Nanobody mutations at the surface of VapI

The target was the plasmid maintenance system antidote protein VapI from Micrococcales: MPNRNGSTLLDRTVAGEVRAEIARHRDVSVSHIAEALDIRRATLSARLNGHVPFSPSLLSDVAQLLGTSASALTARAEALIANSDRASA

The starting binder was a nanobody (VHH): QVQLQESGGGLVQPGGSLRLSCAASGSISRIDSMGWYRQTPGNQRELVATINAVGKAKYADSLKGRFTISRENAENTVYLQMNSLKPEDTAIYYCKYSVLINNKGSTDYWGQGTQVTVSS

Predicted starting complex, target first:
Amino acid sequence: MPNRNGSTLLDRTVAGEVRAEIARHRDVSVSHIAEALDIRRATLSARLNGHVPFSPSLLSDVAQLLGTSASALTARAEALIANSDRASA
Amino acid sequence: QVQLQESGGGLVQPGGSLRLSCAASGSISRIDSMGWYRQTPGNQRELVATINAVGKAKYADSLKGRFTISRENAENTVYLQMNSLKPEDTAIYYCKYSVLINNKGSTDYWGQGTQVTVSS
């Protein structure tokens, strides 16, 4: 179901996986990523909180800074949703 | 911890071109910025251009259009293509590598500098 500006379950799950990936890096913060990308911290925070979906380009940029890829993070999110659906069914 | 090696400087005629290279080695960060600064005697180093880890570039306003910064992440190398060179571009050009360390902000590393001389 869309949330503020059309966020879906997949969009929110992707945001969760990005947050998890940031947490794995002790020397990385939301502020550091925003600075490195030359964007406002609030802009990045809105995506991380699931209020606004990540664009493909922003997701790719963030993933690259974290040493991974947009495709890897999206695949992780899809796997979580698939496992939840299987467990529900 | 990070070591920088510039190359590509030299003497060139007005209107000519040069390509500077800088390779970073040592403890490389994934969240970094690379750039070029230049300095003439008696003056502070001034920004020429920077490029972040995802390829976003910034230029000093007066140099936009003549200079192009690029980077090759697999080699941790940054380049500065300098076209339409003018005598006022004569300076020592320094490579800078900025790395984020442990949420305390960034740490800057500087190369030794390479001389660019634009002269008839």

The site on VapI comprised helical residues His32, Ile33, Glu35, Ala36, Leu37, Asp61 and Gln64 to Leu66, with loop residues Arg26 to Ser29, Asp38 and Gly67. Numbering runs sequentially along each chain, not by an antibody scheme. All structures and binding effects here were computed rather than measured. Each step was made from, and compared with, the best design so far.

The first step, I31L in CDR1, presumably made the binder far superior to the start. The starting design had no reliable docking position, whereas the variant settled with its Leu31 against the target's Val28, His32 and Ala36. Leucine branches farther from the backbone than isoleucine, which may have suited this largely nonpolar patch. Leu31 was carried forward.

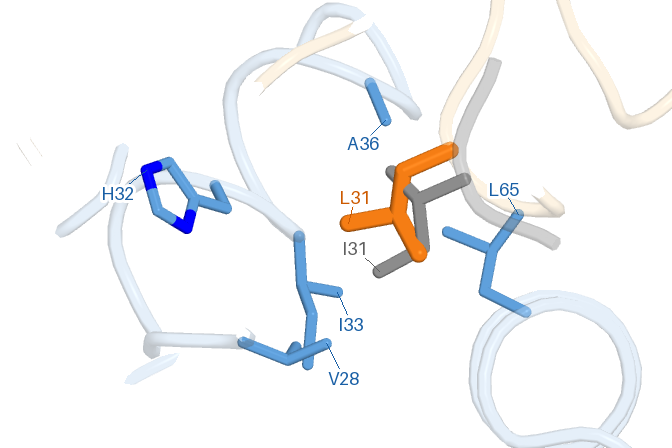
I31L near target Val28, His32, Ile33, Ala36 and Leu65, with the old side chain gray, the new one orange and target residues blue. Throughout, dashed lines are the polar contacts of just the one model drawn; some don't hold up in repeat predictions, and the text doesn't count them.

K104E in CDR3 was predicted to leave the stability of the complex about unchanged. Neither lysine nor glutamate made lasting contact with VapI, which probably explained why reversing the charge mattered so little. It was not kept.

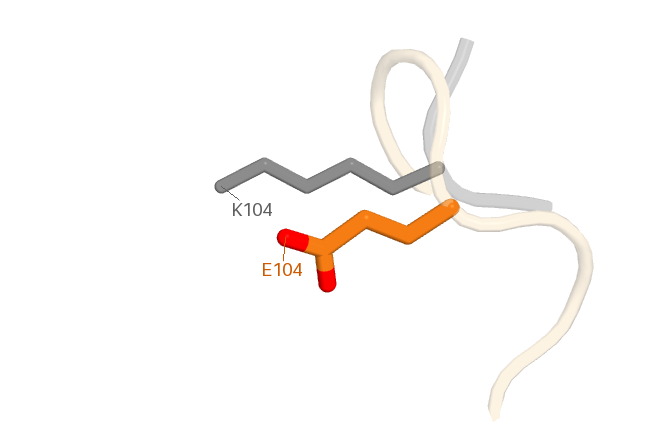
K104E, with no target residue close enough to draw.

If tested, R30Q with I101Y should come out far behind the best design so far. The binder's Arg30 in CDR1 had rested on target Leu65 and Gly67, and its Ile101 in CDR3 had only grazed target His32. The variant could not be placed with confidence and was dropped. Either the shorter glutamine or the bulkier tyrosine could have been responsible.

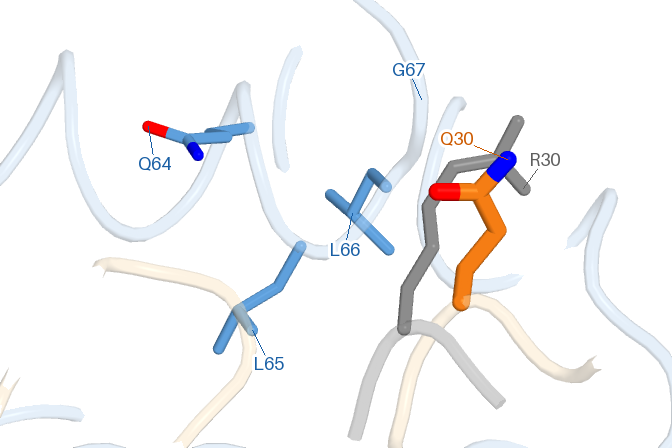
R30Q near target Gln64, Leu65, Leu66 and Gly67.

The variant with V54N and L100F showed far poorer predicted binding. The binder's Val54 in CDR2 had lain against target Leu37 and Asp61, and its Leu100 in CDR3 against target His32, Glu35 and Ala36. No dependable binding mode remained. A polar amide beside leucine and a rigid ring against the helix were both plausible causes, and neither was retained.

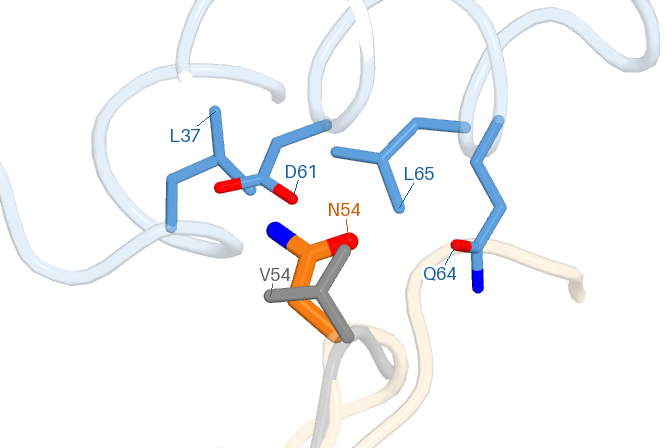
V54N, overlaid on the earlier design's pose, near target Leu37, Asp61, Gln64 and Leu65.

For R30T alone, the computed verdict was strongly unfavorable. Replacing the binder's arginine, which had packed against target Leu65 and Gly67, was enough to leave the docking uncertain. Arginine's long side chain offers packing surface as well as charge, and the short, branched threonine probably could not supply it. Arg30 stayed.

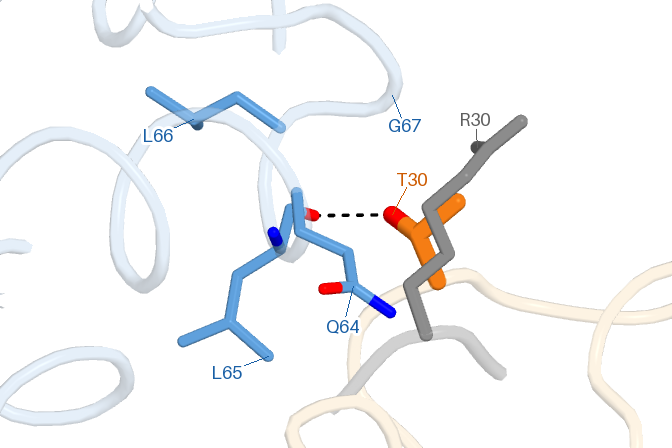
R30T near target Gln64, Leu65, Leu66 and Gly67.

With V54N and L100K, the modelled association was heavily disfavored, and the pair was discarded. No convincing complex replaced the packing of binder Val54 on target Leu37 and Asp61, or of binder Leu100 on the target helix around Ala36. Lysine might have paired with target Glu35, but no such benefit emerged. Because V54N was present again, this said little about position 100 by itself.

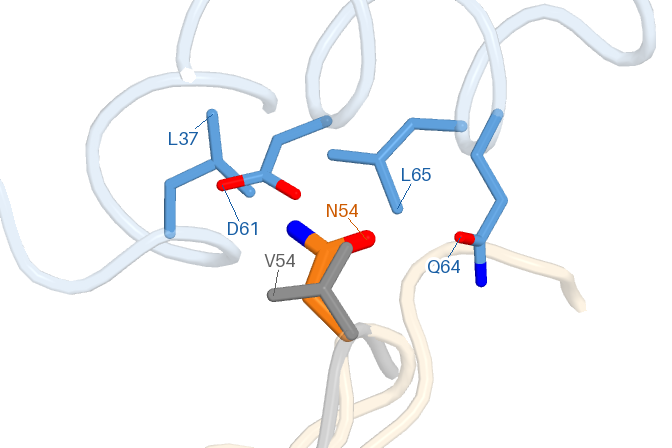
V54N, superimposed on the earlier design's pose, beside target Leu37, Asp61, Gln64 and Leu65.

A53Y with N102L presumably made the binder superior to the best design so far. In CDR2, Ala53 had hydrogen-bonded through its backbone to target Gln64, while Tyr53 packed against target Gln64 and Leu65. In CDR3, Asn102 had merely brushed target Arg26, Asp27 and His32, while Leu102 lay against the latter two. Larger nonpolar surfaces seemed to outweigh both the lost hydrogen bond and the loss of binder Leu31's contact with target His32. The credit could not be divided, and both mutations were carried forward.

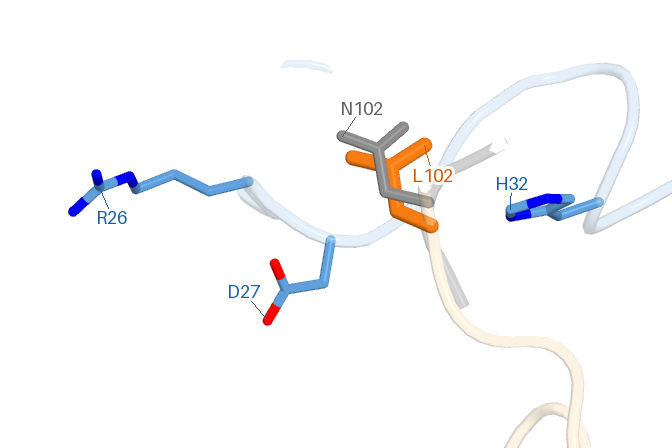
N102L near target Arg26, Asp27 and His32.

I28D in CDR1 left the predicted stability of the complex about where it was. Neither side chain engaged the target steadily, so the position apparently tolerated a charge. Binder Tyr53 lost its contact with target Gln64 at no evident cost. The mutation was not adopted.

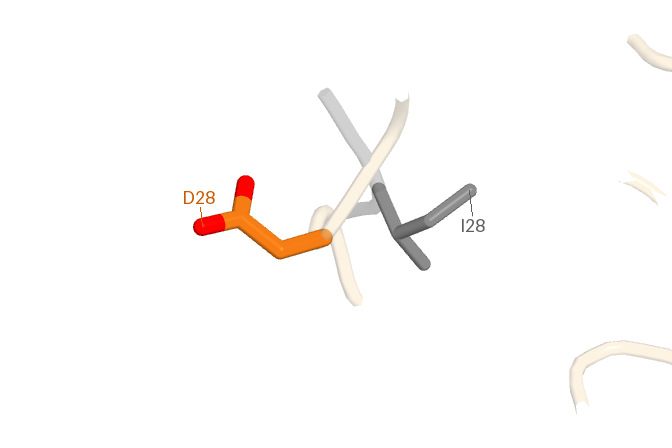
I28D, with no target residue within drawing range.

K104E, tried again on the updated design, was expected to come out level with it. Binder position 104 still had no persistent partner on VapI with either charge, and lysine stayed.

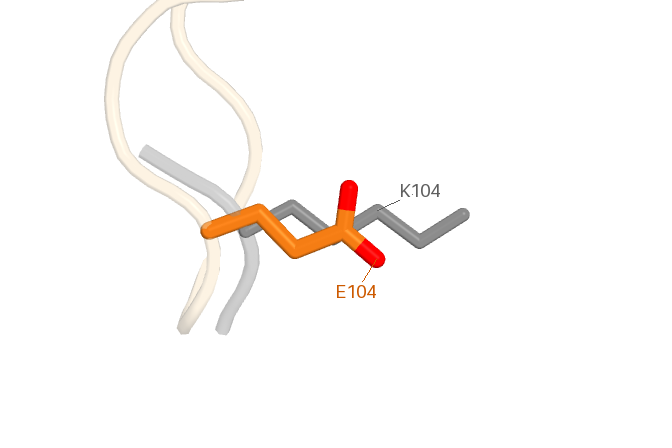
K104E, with no target residue near enough to show.

The D32N variant showed essentially unchanged binding in the prediction. This CDR1 residue sat next to the binder's Leu31, yet neither aspartate nor asparagine held a target contact. Its charge appeared unimportant, and Asp32 remained.

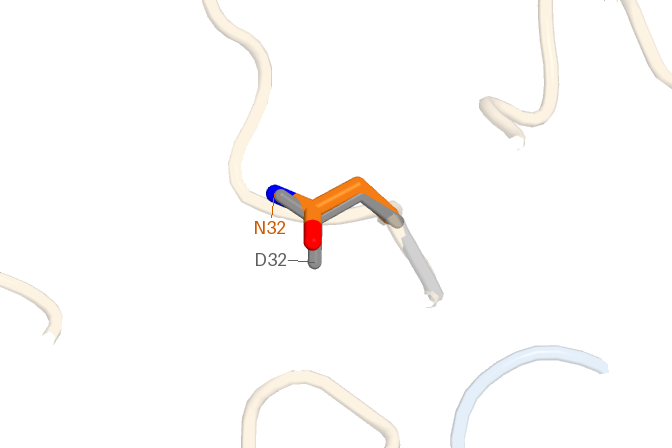
D32N, with no target residue close enough to appear.

For N52Y in CDR2, the predicted verdict was sharply unfavorable. The binder's Asn52 had hydrogen-bonded to the backbone of target Ala36, whereas tyrosine packed against target Ala36 and Asp38 without that bond. Added surface seemed a poor substitute for a small amide placed to meet the backbone, so Asn52 stayed.

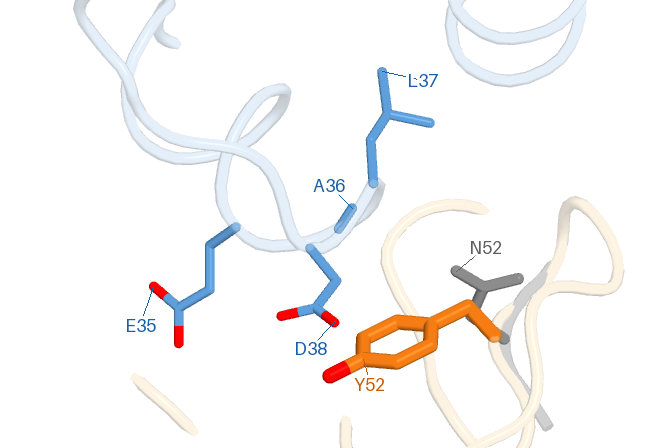
N52Y near target Glu35, Ala36, Leu37 and Asp38.

For the binder carrying Y53N, the computed association was strongly disfavored. Tyr53 had covered target Gln64 and Leu65, and with asparagine the binder had no well-defined position. Alanine had supported a complex earlier, so lost bulk was unlikely to be the whole explanation. A short polar side chain may have been unwelcome beside target Leu65. Tyr53 was retained.

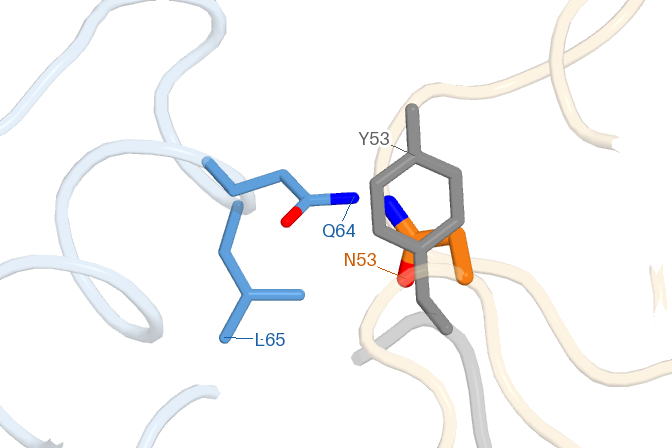
Y53N near target Gln64 and Leu65.

V54Y with L100R presumably made the binder far inferior, and both were rejected. Binder Val54 had nestled among target Leu37, Asp61, Gln64 and Leu65, with binder Leu100 on target His32, Glu35 and Ala36. The variant gave no trustworthy arrangement. Tyrosine may have crowded the valine's space, or arginine may have brought charge onto a surface better served by leucine.

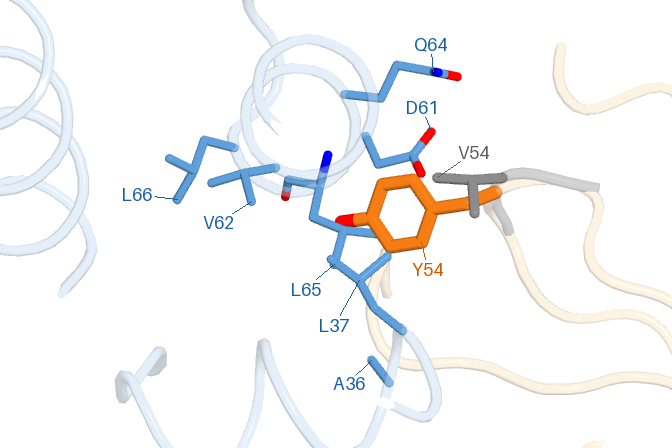
V54Y, laid onto the earlier design's pose, near target Ala36, Leu37, Asp61, Val62, Gln64, Leu65 and Leu66.

R30S with L102F was predicted to destabilize the complex. The binder's Ser30 still touched target Leu65 and hydrogen-bonded to its backbone, but lacked arginine's contact with target Gly67. Binder Phe102 only skimmed target His32, where leucine had packed on both Asp27 and His32, and binder Leu31 lost a contact with target Leu65. The new bond apparently did not repay the reduced packing, and neither mutation was kept.

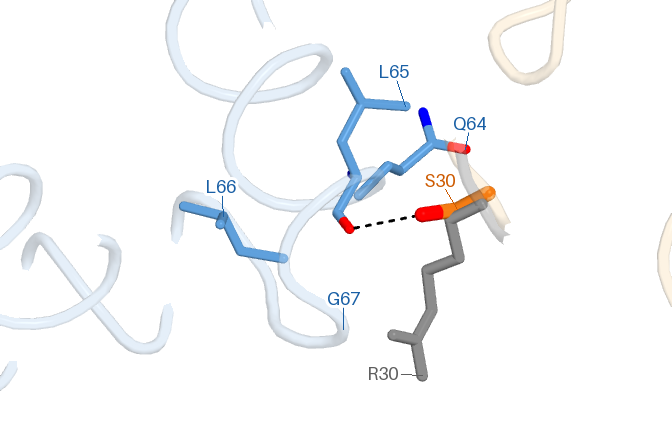
R30S near target Gln64, Leu65, Leu66 and Gly67.

The CDR3 combination of K104E, S106R and T107V was expected to come out ahead of the best design so far. Binder Ser106 had made no steady contact, but Arg106 formed a salt bridge with target Glu35. Binder positions 104 and 107 stayed unengaged, and binder Leu102 lost its contact with target His32. Since K104E alone had been neutral, the salt bridge was the likeliest source of the gain, although S106R was never isolated. All three were carried forward.

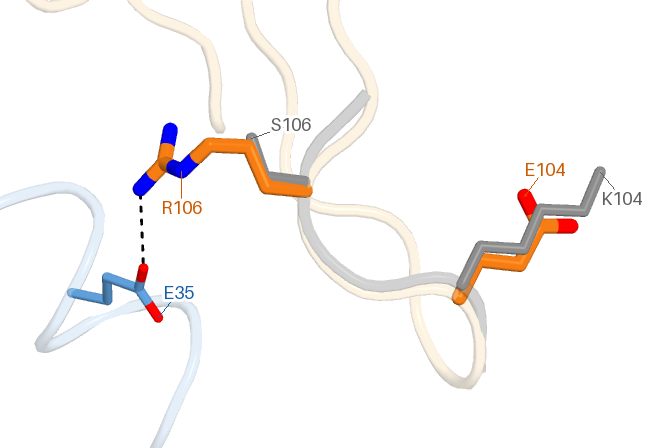
S106R and K104E, shown with target Glu35.

The variant with N52T, Y53A and L102N showed much poorer modelled binding. Binder Thr52 touched target Ala36 without asparagine's hydrogen bond. Binder Ala53 traded the ring's packing for a backbone bond to target Gln64, and binder Asn102 lay on target His32 where leucine had met Asp27. Elsewhere, binder Arg30 gained a bond to the backbone of target Leu65, while binder Leu100 left target Ala36. The decline was consistent with undoing an earlier gain and losing the Asn52 bond, though the shares were unknown. The variant was set aside.

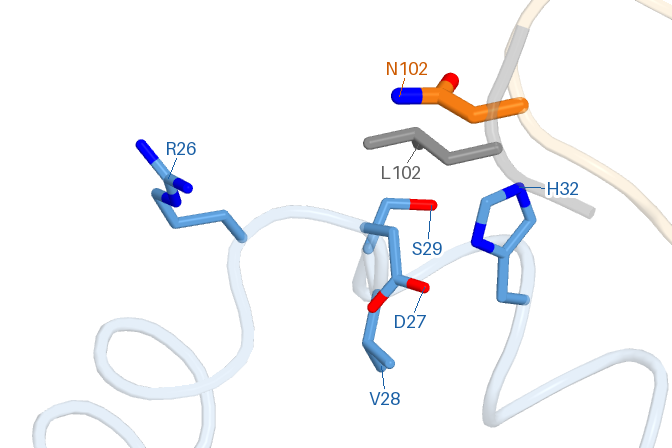
L102N near target Arg26, Asp27, Val28, Ser29 and His32.

For R30L, L31P and V54L together, the computed verdict was very unfavorable, and none was kept. The original residues had packed on the target at Leu65 and Gly67, at Val28, His32 and Ala36, and at Leu37, Asp61 and Gln64, respectively. No credible docking survived. Proline may have distorted CDR1, or either new leucine may have fitted badly despite being nonpolar.

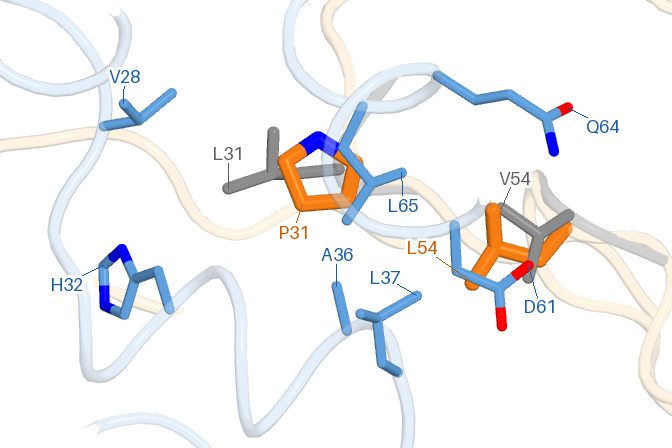
L31P and V54L, overlaid on the earlier design's pose, near target Val28, His32, Ala36, Leu37, Asp61, Gln64 and Leu65.

The best design overall carried I31L, A53Y, N102L, K104E, S106R and T107V. It had a confidently modelled interface and far better predicted binding than the start: QVQLQESGGGLVQPGGSLRLSCAASGSISRLDSMGWYRQTPGNQRELVATINYVGKAKYADSLKGRFTISRENAENTVYLQMNSLKPEDTAIYYCKYSVLILNEGRVDYWGQGTQVTVSS

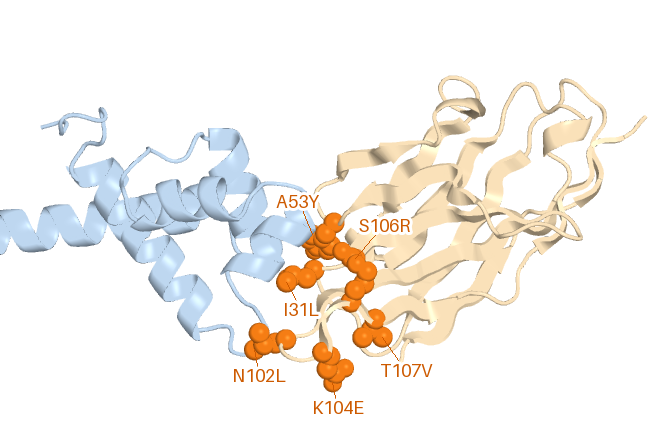
The whole final complex, with the target pale blue, the binder pale orange and side chains that differ from the start as orange spheres.

The predictions favored a binder that covered VapI's exposed nonpolar surface with closely fitting side chains. The clearest case was leucine at binder position 31, against target Val28, His32 and Ala36. Tyrosine at 53 over target Gln64 and Leu65 was favored together with leucine at 102 beside target Asp27. The binder's long Arg30 against target Leu65 and Gly67 also appeared worth keeping. So did its compact Val54 near target Leu37 and Leu100 on the helix around target Ala36, though these two were only ever replaced alongside other mutations.

For polar contacts, the predictions favored the binder's Asn52 bonded to the backbone of target Ala36, and positive side chains facing the target's acids. Binder Arg106 paired with target Glu35, while binder Lys56 and Lys58, never varied, paired with target Asp38. The models argued against shortening binder position 30, replacing the amide at 52 or putting a short polar residue at 53, and more tentatively against bulk or polarity at 54 and 100. Charge changes alone at binder positions 28, 32 and 104, which had no steady target contact, offered no predicted benefit.